The target is a DNA-binding transcriptional regulator of the PadR family from Halobacteria, or possibly one domain of it. The binder is a nanobody (VHH) of 115 residues.

Target sequence: MTKFLQSGRRRDLCVLLADAGELSGQQLKTRLEAHYDEHLDPKSFYGTLDALVDSGFLDVRTEGLADRYSLTDGGRRRLDEHVAWVHEHVDAE

Starting nanobody: QLQLVESGGGLVQAGGSMRLSCAASRNFDIYAMGWHRQAPGKQRELVAKIRFTTPTYADSVKGRFTISRDNTKNTVYLQMNSLKVEDTAVYYCAARTLSGGPAYWGQGTQVTVSS

Predicted structure:
């Protein structure tokens, strides 16, 4: 898996959370797999979530055996910056 | 289908130690595994869970309890040290796939901590 794809996965996870607000890891995995139309290895996928939490982009809340994730203020700002950059370089009309 | 069988509960004096075991009917590499407990008159609460090698603990048990797994025996353990009367409860083993799906529960094992 290339570094660009791993970075894309991080961005796409933030998009899913911006849309939904809060999702479990299982819900995130299911939605991201549907978006890519491919299976994601659970260890790699949860490793990506852990890295986003450790970097301050996501918050995590315990819900029984599941964890639920949401964007931090920092994660929201980073995503908004990326969206603005996309609009600057791609016609959104 | 995953079956879970707990063992190791019983009576122990406050300050003592006890280890619970949860044997799974098959490999559980892709499951979050954990222990919940329910004291009389209380709601069932998460005690500890483990995802691959990453544990998470309830605040009330941090530093006293340790969850671990032995993949060669398809078994999850809860080592309970410095036990308190407040730890008295039925302890349930639980599992849920990391990819979404139903949760599986054991029958529970009683832990009683006497003063």
């Amino acid at each position: 898996m290339t570094k660009f794809l791993q970075s894309g996965r991080r961005r796409d996870l933030c998009v899913l959370l911006a849309d939904a607000g809060e999702l479990s890891g299982q819900q995130l995995k299911t939605r991201l797999e549907a978006h890519y139309d491919e299976h994601l290895d659970p260890k790699s996928f949860y490793g990506t979530l852990d890295a986003l939490v450790d970097s301050g982009f996501l918050d995590v809340r315990t819900e029984g055996l599941a964890d639920r994730y949401s964007l931090t203020d920092g994660g929201r700002r980073r995503l908004d910056e990326h969206v603005a950059w996309v609009h600057e370089h791609v016609d959104a009309e | 289908q995953l079956q879970l069988v707990e063992s190791g509960g019983g009576l122990v004096q406050a300050g003592g130690s006890m280890r619970l075991s949860c044997a799974a009917s098959r490999n559980f590499d892709i499951y979050a595994m954990g222990w919940h407990r329910q004291a009389p008159g209380k709601q069932r609460e998460l005690v500890a869970k483990i995802r691959f090698t990453t544990p998470t603990y309830a605040d009330s048990v941090k530093g006293r309890f340790t969850i671990s797994r032995d993949n060669t025996k398809n078994t999850v353990y809860l080592q309970m040290n410095s036990l308190k009367v407040e730890d008295t409860a039925v302890y349930y083993c639980a599992a849920r796939t990391l990819s979404g799906g139903p949760a599986y529960w054991g029958q529970g094992t009683q832990v009683t901590v006497s003063s």

The site on the target includes Q26, Q27, T30, P42, K43, Y46 and D50 in helices, T62, A66, D67 and Y69 in strands, and G64 and L65 in a loop. Numbering is sequential along each chain and follows no antibody scheme.

All structures and binding changes described here are computational predictions, not experimental observations. Each variant is made by mutating the incumbent, the best nanobody so far, and is compared with it.

## Variant 1: I30V, L98Y

Given I30V in CDR1 and L98Y in CDR3, the model expects diminished binding. Neither this variant nor the starting nanobody can be placed reliably on the target, so contacts offer no explanation. The starting design remains the incumbent.

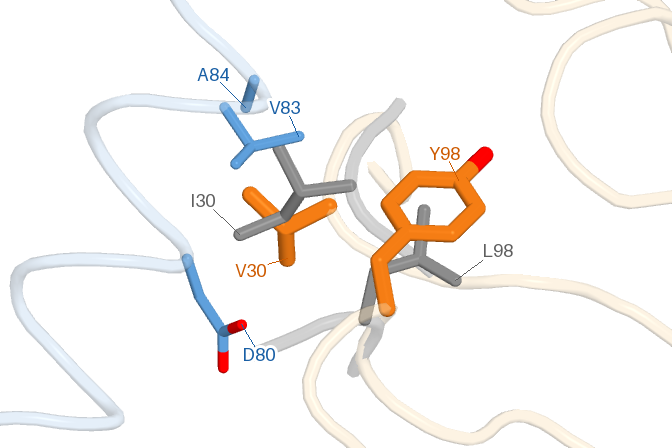
L98Y and I30V, with the old binder laid onto the new pose, old side chains in gray, new ones in orange, and target D80, V83 and A84 in blue. Throughout, dashed lines are the polar contacts of just the one model drawn; the discussion ignores those that don't recur across predictions.

## Variant 2: T54K

T54K, in CDR2, is predicted to bind better than the incumbent and is carried forward. The nanobody now has a well-defined placement, in which K54 lies against target D50 and forms a salt bridge with it. Lysine supplies reach and a positive charge that threonine lacks, which probably helps fix the orientation.

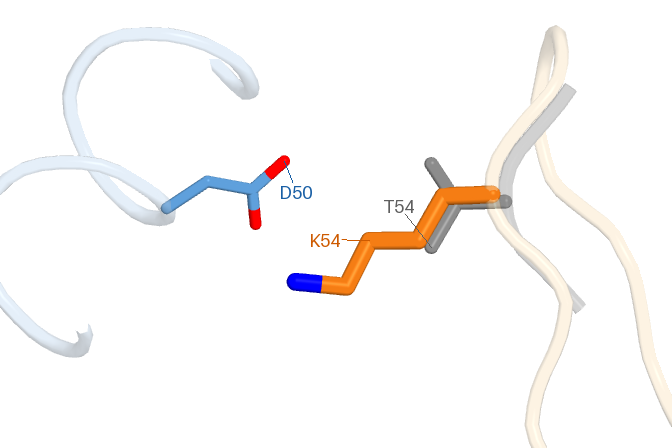
T54K beside target D50.

## Variant 3: R96L, L98D, S99T, G101D

The CDR3 combination of R96L, L98D, S99T and G101D is computed to be strongly unfavorable and is dropped. In the incumbent, R96 rests on target L65, L98 meets target Y46 through packing and a backbone hydrogen bond, and S99 hydrogen-bonds to target K29. Binder G101 has no steady partner. The variant makes the loop considerably more negative and has no dependable placement, but no single mutation can be blamed.

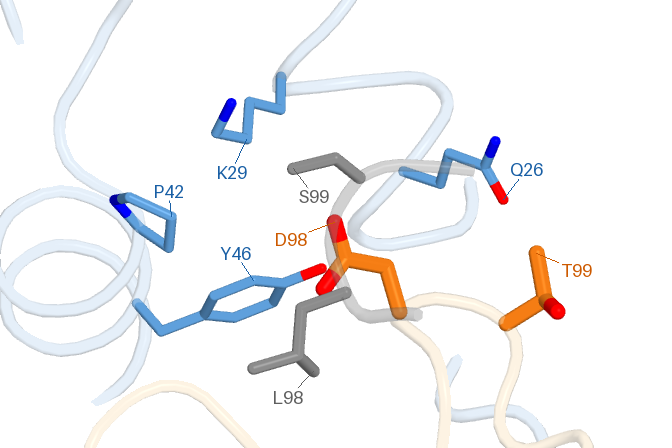
L98D and S99T with target Q26, K29, P42 and Y46.

## Variant 4: G100S

For the binder carrying G100S in CDR3, predicted association is favored over the incumbent, and the mutation is kept. The glycine only grazes target Q26, and the serine only grazes target T30. Nearby, however, binder T97 gains a backbone hydrogen bond to target Q26. Replacing a flexible glycine may help by shaping the loop.

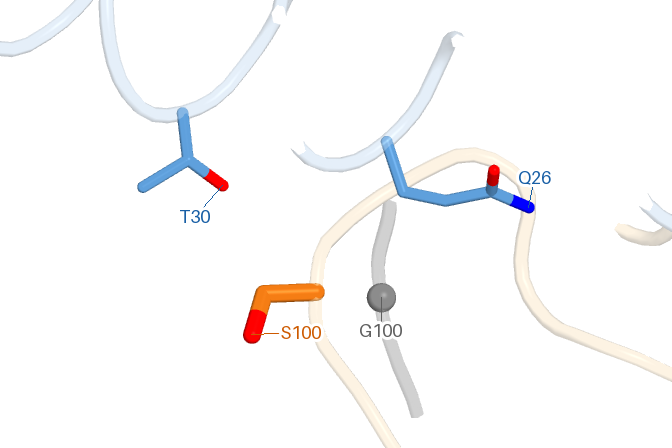
G100S with target Q26 and T30.

## Variant 5: F52E

With F52E in CDR2, the binder is expected to hold the target far less firmly. The phenylalanine ring sits against target P42 and K43, whereas the glutamate variant cannot be placed with confidence. Although glutamate could in principle pair with that lysine, the patch appears to suit a nonpolar ring better. F52 stays.

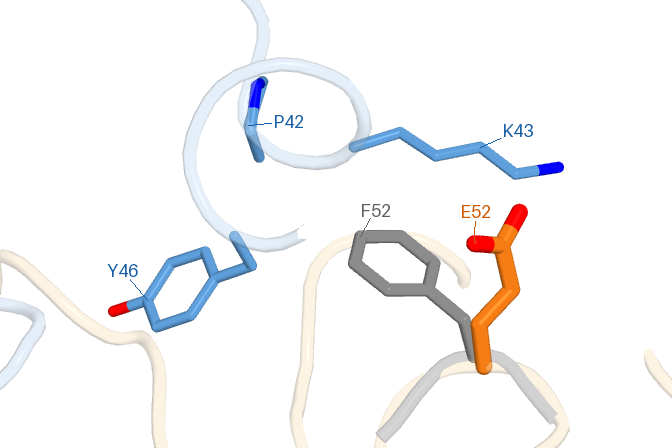
F52E laid onto the earlier design's pose, with target P42, K43 and Y46.

## Variant 6: L98D

L98D alone decreases predicted affinity and is not kept. The leucine lies against target Y46 and makes a backbone hydrogen bond to it. The aspartate contacts target K29, P42 and Y46, with a salt bridge to K29 and a hydrogen bond to Y46. Binder Y31 also reaches target Q26 and Y46, and binder K49 gains a hydrogen bond to the backbone of target L65.

Against these gains, CDR3 loses the hydrogen bonds from T97 to target Q26 and from S99 to target K29. Those losses, and the cost of stripping water from a carboxylate, may outweigh the new contacts in this incumbent.

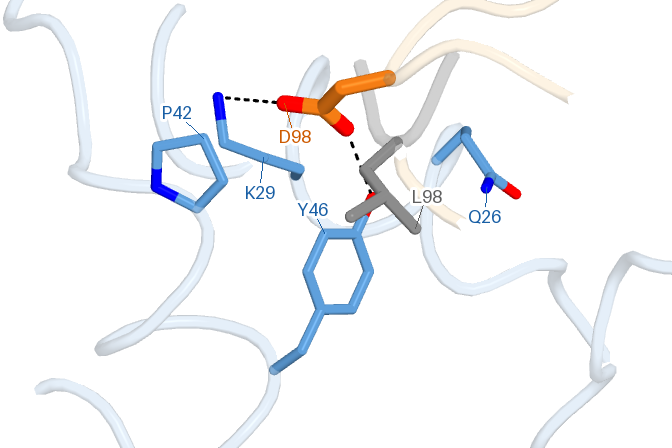
L98D with target Q26, K29, P42 and Y46.

## Variant 7: A94I

Given A94I at the base of CDR3, the model expects greatly diminished binding, so alanine stays. The alanine brushes target L65, and the isoleucine makes fuller contact with it, which does not explain the loss. One possibility is that a bulky, branched side chain crowds its neighbors here.

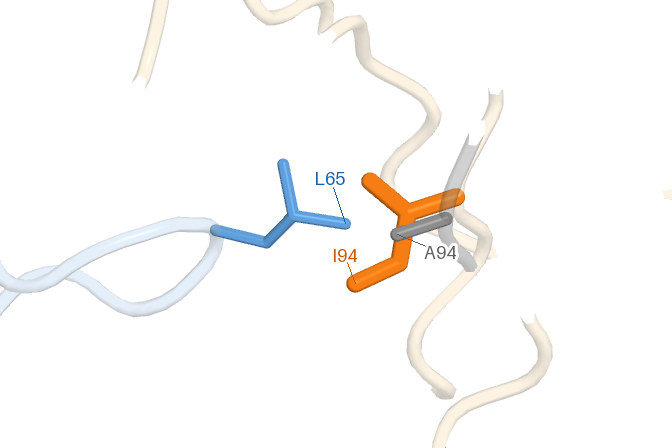
A94I beside target L65.

## Variant 8: F52W, R96K, L98D, S99T

Together, F52W, R96K, L98D and S99T are predicted to be far worse than the incumbent and are discarded. Each replaces an interface residue: F52 on target P42 and K43, R96 on target L65, L98 on target Y46, and S99 bonded to target K29. The variant's placement is uncertain. L98D is unfavorable alone, but the share of the other mutations is unknown.

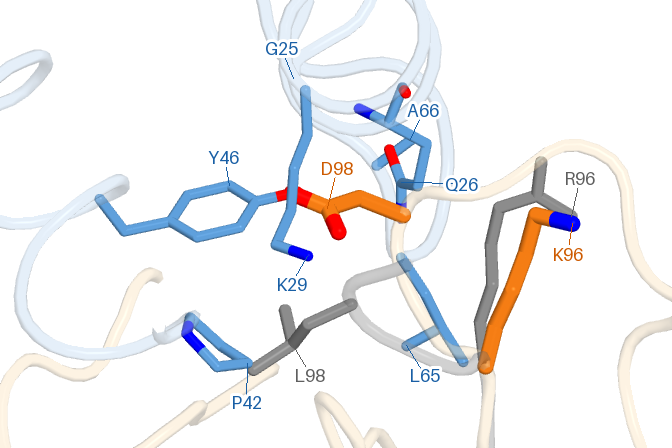
L98D and R96K laid onto the earlier design's pose, with target residues including Q26, K29, Y46 and L65.

## Variant 9: L98V

L98V is computed to be strongly unfavorable for binding, and leucine is retained. In place of leucine's packing and backbone hydrogen bond with target Y46, there is no reliably modelled interface. Valine is also nonpolar, but it is shorter and branches next to the backbone, so reach or shape seems to matter at this CDR3 position.

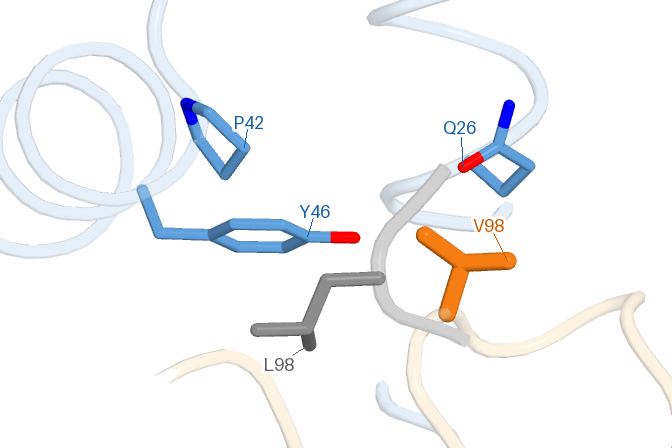
L98V with target Q26, P42 and Y46.

## Variant 10: K49T

For the binder carrying K49T in CDR2, predicted association is heavily disfavored, and the incumbent stands. K49 hydrogen-bonds to the backbone of target G64 and A66, lies along L65 and forms a salt bridge with D67. Threonine, short and neutral, probably cannot reproduce this network, and the variant has no clear placement.

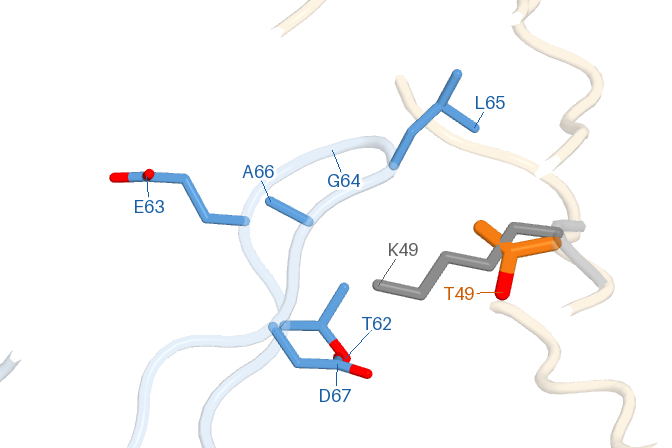
K49T laid onto the earlier design's pose, with target T62 through D67.

## Variant 11: K49H

With K49H, the binder is expected to hold the target much less firmly, so lysine again stays. The same contacts with target G64 through D67 are at stake, and again no trustworthy complex emerges. Histidine is larger than threonine, but its ring is rigid and mostly uncharged at neutral pH. Both results suggest that this target loop needs a long, positive hydrogen-bond donor.

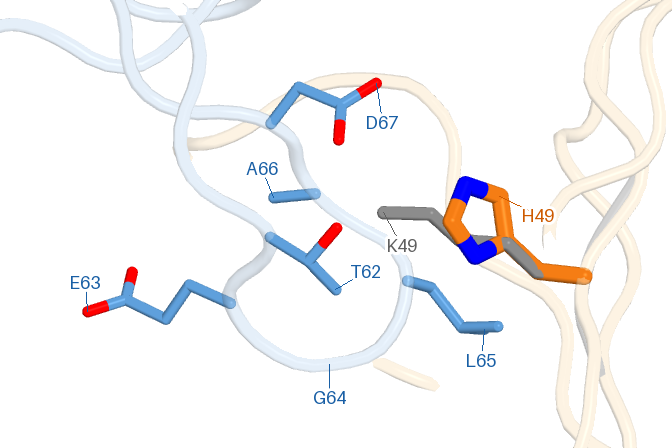
K49H laid onto the earlier design's pose, with target T62 through D67.

## Variant 12: K54Y

K54Y sharply decreases predicted affinity and is rejected. Tyrosine cannot replace the lysine's salt bridge with target D50, and the nanobody's position becomes uncertain, as it is with the original threonine. This supports the inference that charge is what makes lysine useful here.

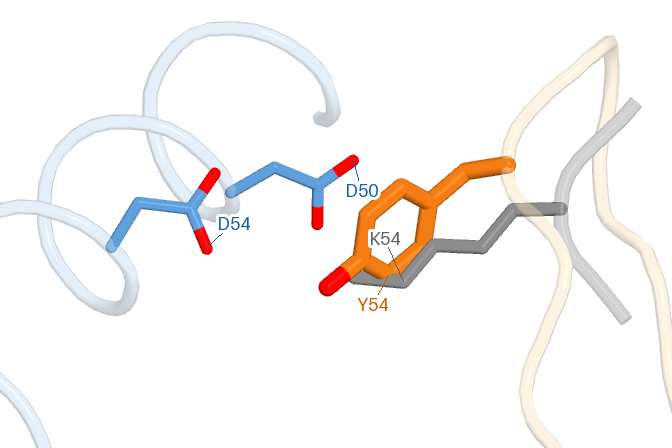
Binder mutation K54Y with target D50 and D54.

## Variant 13: Y31L, R96L

Given Y31L in CDR1 and R96L in CDR3, the model expects improved binding, and both are carried forward. Y31 has no consistent contact, whereas L31 rests against target Q26 and Y46. L96 keeps the arginine's contact with target L65 and adds Q26 and A66.

The surrounding contacts shift too. Binder K49 gains a hydrogen bond to the backbone of target L65, and binder F52 reaches target Y46. Binder L98 gives up its packing and backbone bond with target Y46 for contact with P42, while binder S99 loses its bond to target K29. The two leucines plausibly give a closer nonpolar fit, though their contributions cannot be separated. R96L also appears in the much poorer variant 3, so a losing combination need not rule out its members.

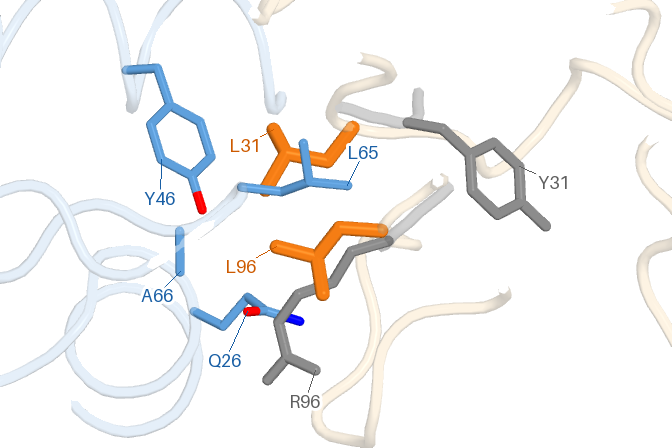
R96L and Y31L with target Q26, Y46, L65 and A66.

## Variant 14: K54N, A95T, L98F, S100A

K54N, A95T, L98F and S100A together are predicted to bind worse than the incumbent, and none is kept. N54 only skims target D50, without the salt bridge. The CDR3 contacts change little: T95 still grazes target L65, F98 still rests on target P42, and A100 retains the faint contact with target Q26 but not T30. The lost charge pair is a likely contributor, although it is not isolated here.

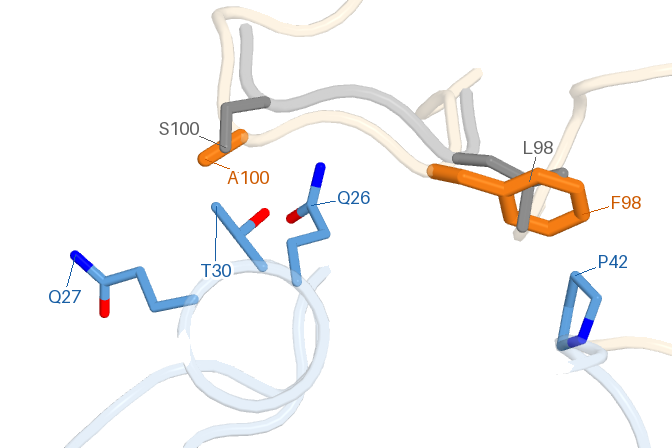
L98F and S100A with target Q26, Q27, T30 and P42.

## Variant 15: K49R, T56K, A95G, L96I

K49R and T56K in CDR2, with A95G and L96I in CDR3, have almost no computed net effect, so the incumbent stays. R49 keeps the salt bridge with target D67 and the packing and hydrogen bond with L65, but loses the bonds to G64 and A66. K56 turns a marginal contact with target T62 into packing and a hydrogen bond. G95 still brushes target L65, and I96 keeps target L65 and A66 while losing Q26. Gains and losses may cancel, and arginine's apparent acceptability fits a need for a long cation at binder position 49.

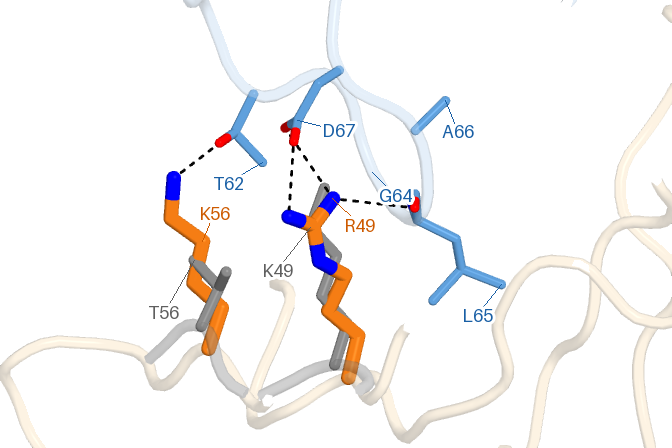
K49R and T56K with target T62 and G64 through D67.

## Variant 16: G101D

For the binder carrying G101D, predicted association is on par with the incumbent, and the mutation is not adopted. Glycine and aspartate both make only glancing contact with target Q26. This CDR3 position seems peripheral enough to accept a charge.

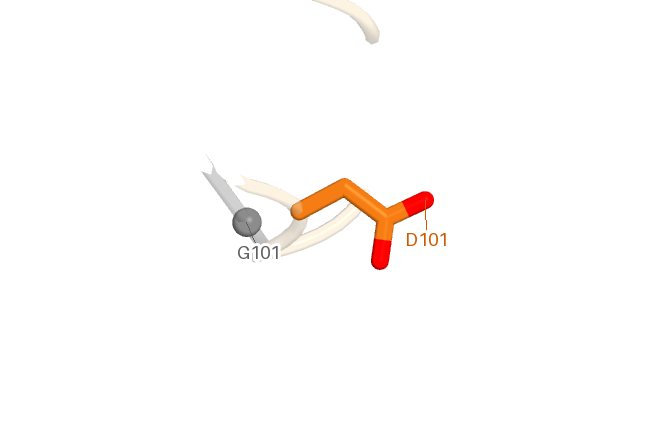
G101D, with no target residue close enough to be drawn.

## Variant 17: S99R

With S99R, the binder is expected to hold the target about as firmly, leaving the incumbent in place. Both residues make a backbone hydrogen bond to target Q26. A bond made by the main chain can survive a change of side chain, which probably explains the tolerance.

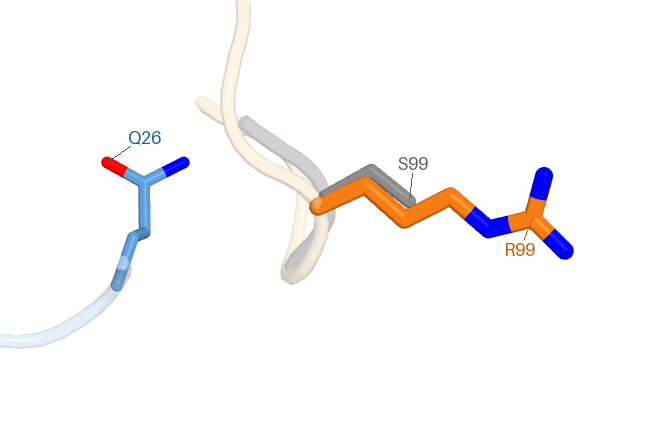
S99R beside target Q26.

## Variant 18: A32T, S99T, S100L, A103P

A32T in CDR1, with S99T, S100L and A103P in CDR3, increases predicted affinity, and this variant becomes the incumbent. T32 sits against target L65, which alanine only brushes. L100 lies on target Q26 and Q27, where serine merely skims Q26 and T30. T99 preserves the backbone bond to target Q26, P103 remains in slight contact with target L65, and binder L31 loses its contact with target Q26. Fuller packing by T32 and L100 is a plausible cause, but the gain belongs to the whole set.

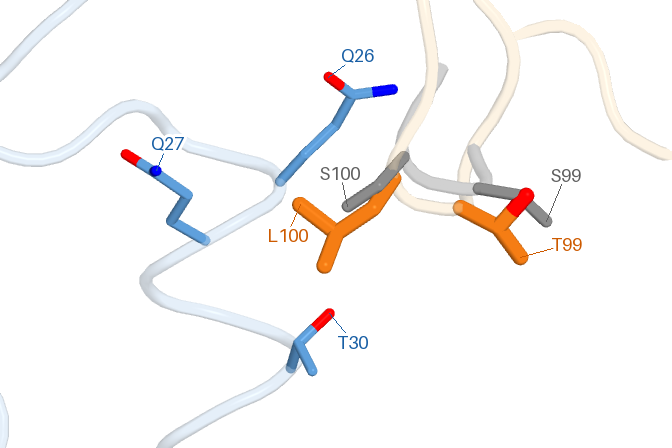
S100L and S99T with target Q26, Q27 and T30.

## Variant 19: D29G, T97L, L98D, L100S

Given D29G, T97L, L98D and L100S, the model expects essentially unaltered binding, so none is adopted. Binder position 29, in CDR1, has no steady contact either way, and L97 keeps the backbone bond to target Q26. D98 stays on target P42 and adds packing and a salt bridge with target K29. S100 trades leucine's packing against target Q26 and Q27 for faint contact with Q26 and T30. The salt bridge may offset that loss, which would mean that the effect of L98D depends on its surroundings.

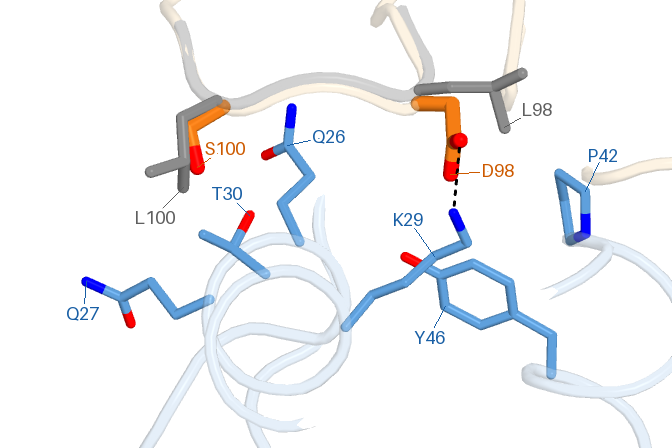
L98D and L100S with target Q26, Q27, K29, T30, P42 and Y46.

## The resulting design

The best design overall is variant 18, which is predicted to bind far better than the start. It carries Y31L, A32T, T54K, R96L, S99T, G100L (by way of serine) and A103P.

Final sequence: QLQLVESGGGLVQAGGSMRLSCAASRNFDILTMGWHRQAPGKQRELVAKIRFTKPTYADSVKGRFTISRDNTKNTVYLQMNSLKVEDTAVYYCAALTLTLGPPYWGQGTQVTVSS

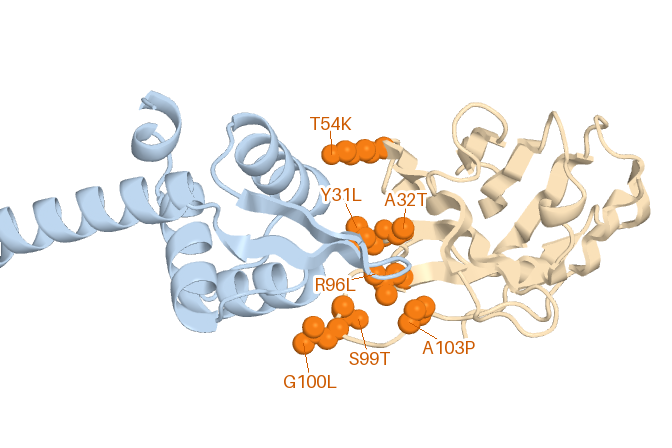
The whole final complex, with the target in pale blue, the binder in pale orange and side chains that differ from the start as orange spheres.

## What this target wants

The predictions favor a positively charged CDR2 facing the target's aspartates. Binder K49 pairs with target D67 and hydrogen-bonds to the backbone of G64, L65 and A66, while binder K54 and the unmutated R51 pair with target D50. Arginine appears tolerable at binder position 49, though it is tried only in combination.

They also favor close, largely nonpolar packing. Binder T32, A94 and L96 surround target L65, with framework H36 and L46 against the same loop. Binder F52 covers target P42, K43 and Y46, flanked by binder L31 and L98. CDR3 meets target Q26 and Q27 through L100 and bonds to Q26 through the backbone at positions 97 and 99, where side-chain identity seems less important.

The changes to avoid, according to the predictions, are removing the positive charge at binder positions 49 or 54, putting glutamate at 52, enlarging A94 to isoleucine and shortening L98 to valine. Aspartate at 98 can form an extra salt bridge, yet no variant carrying it improves predicted binding.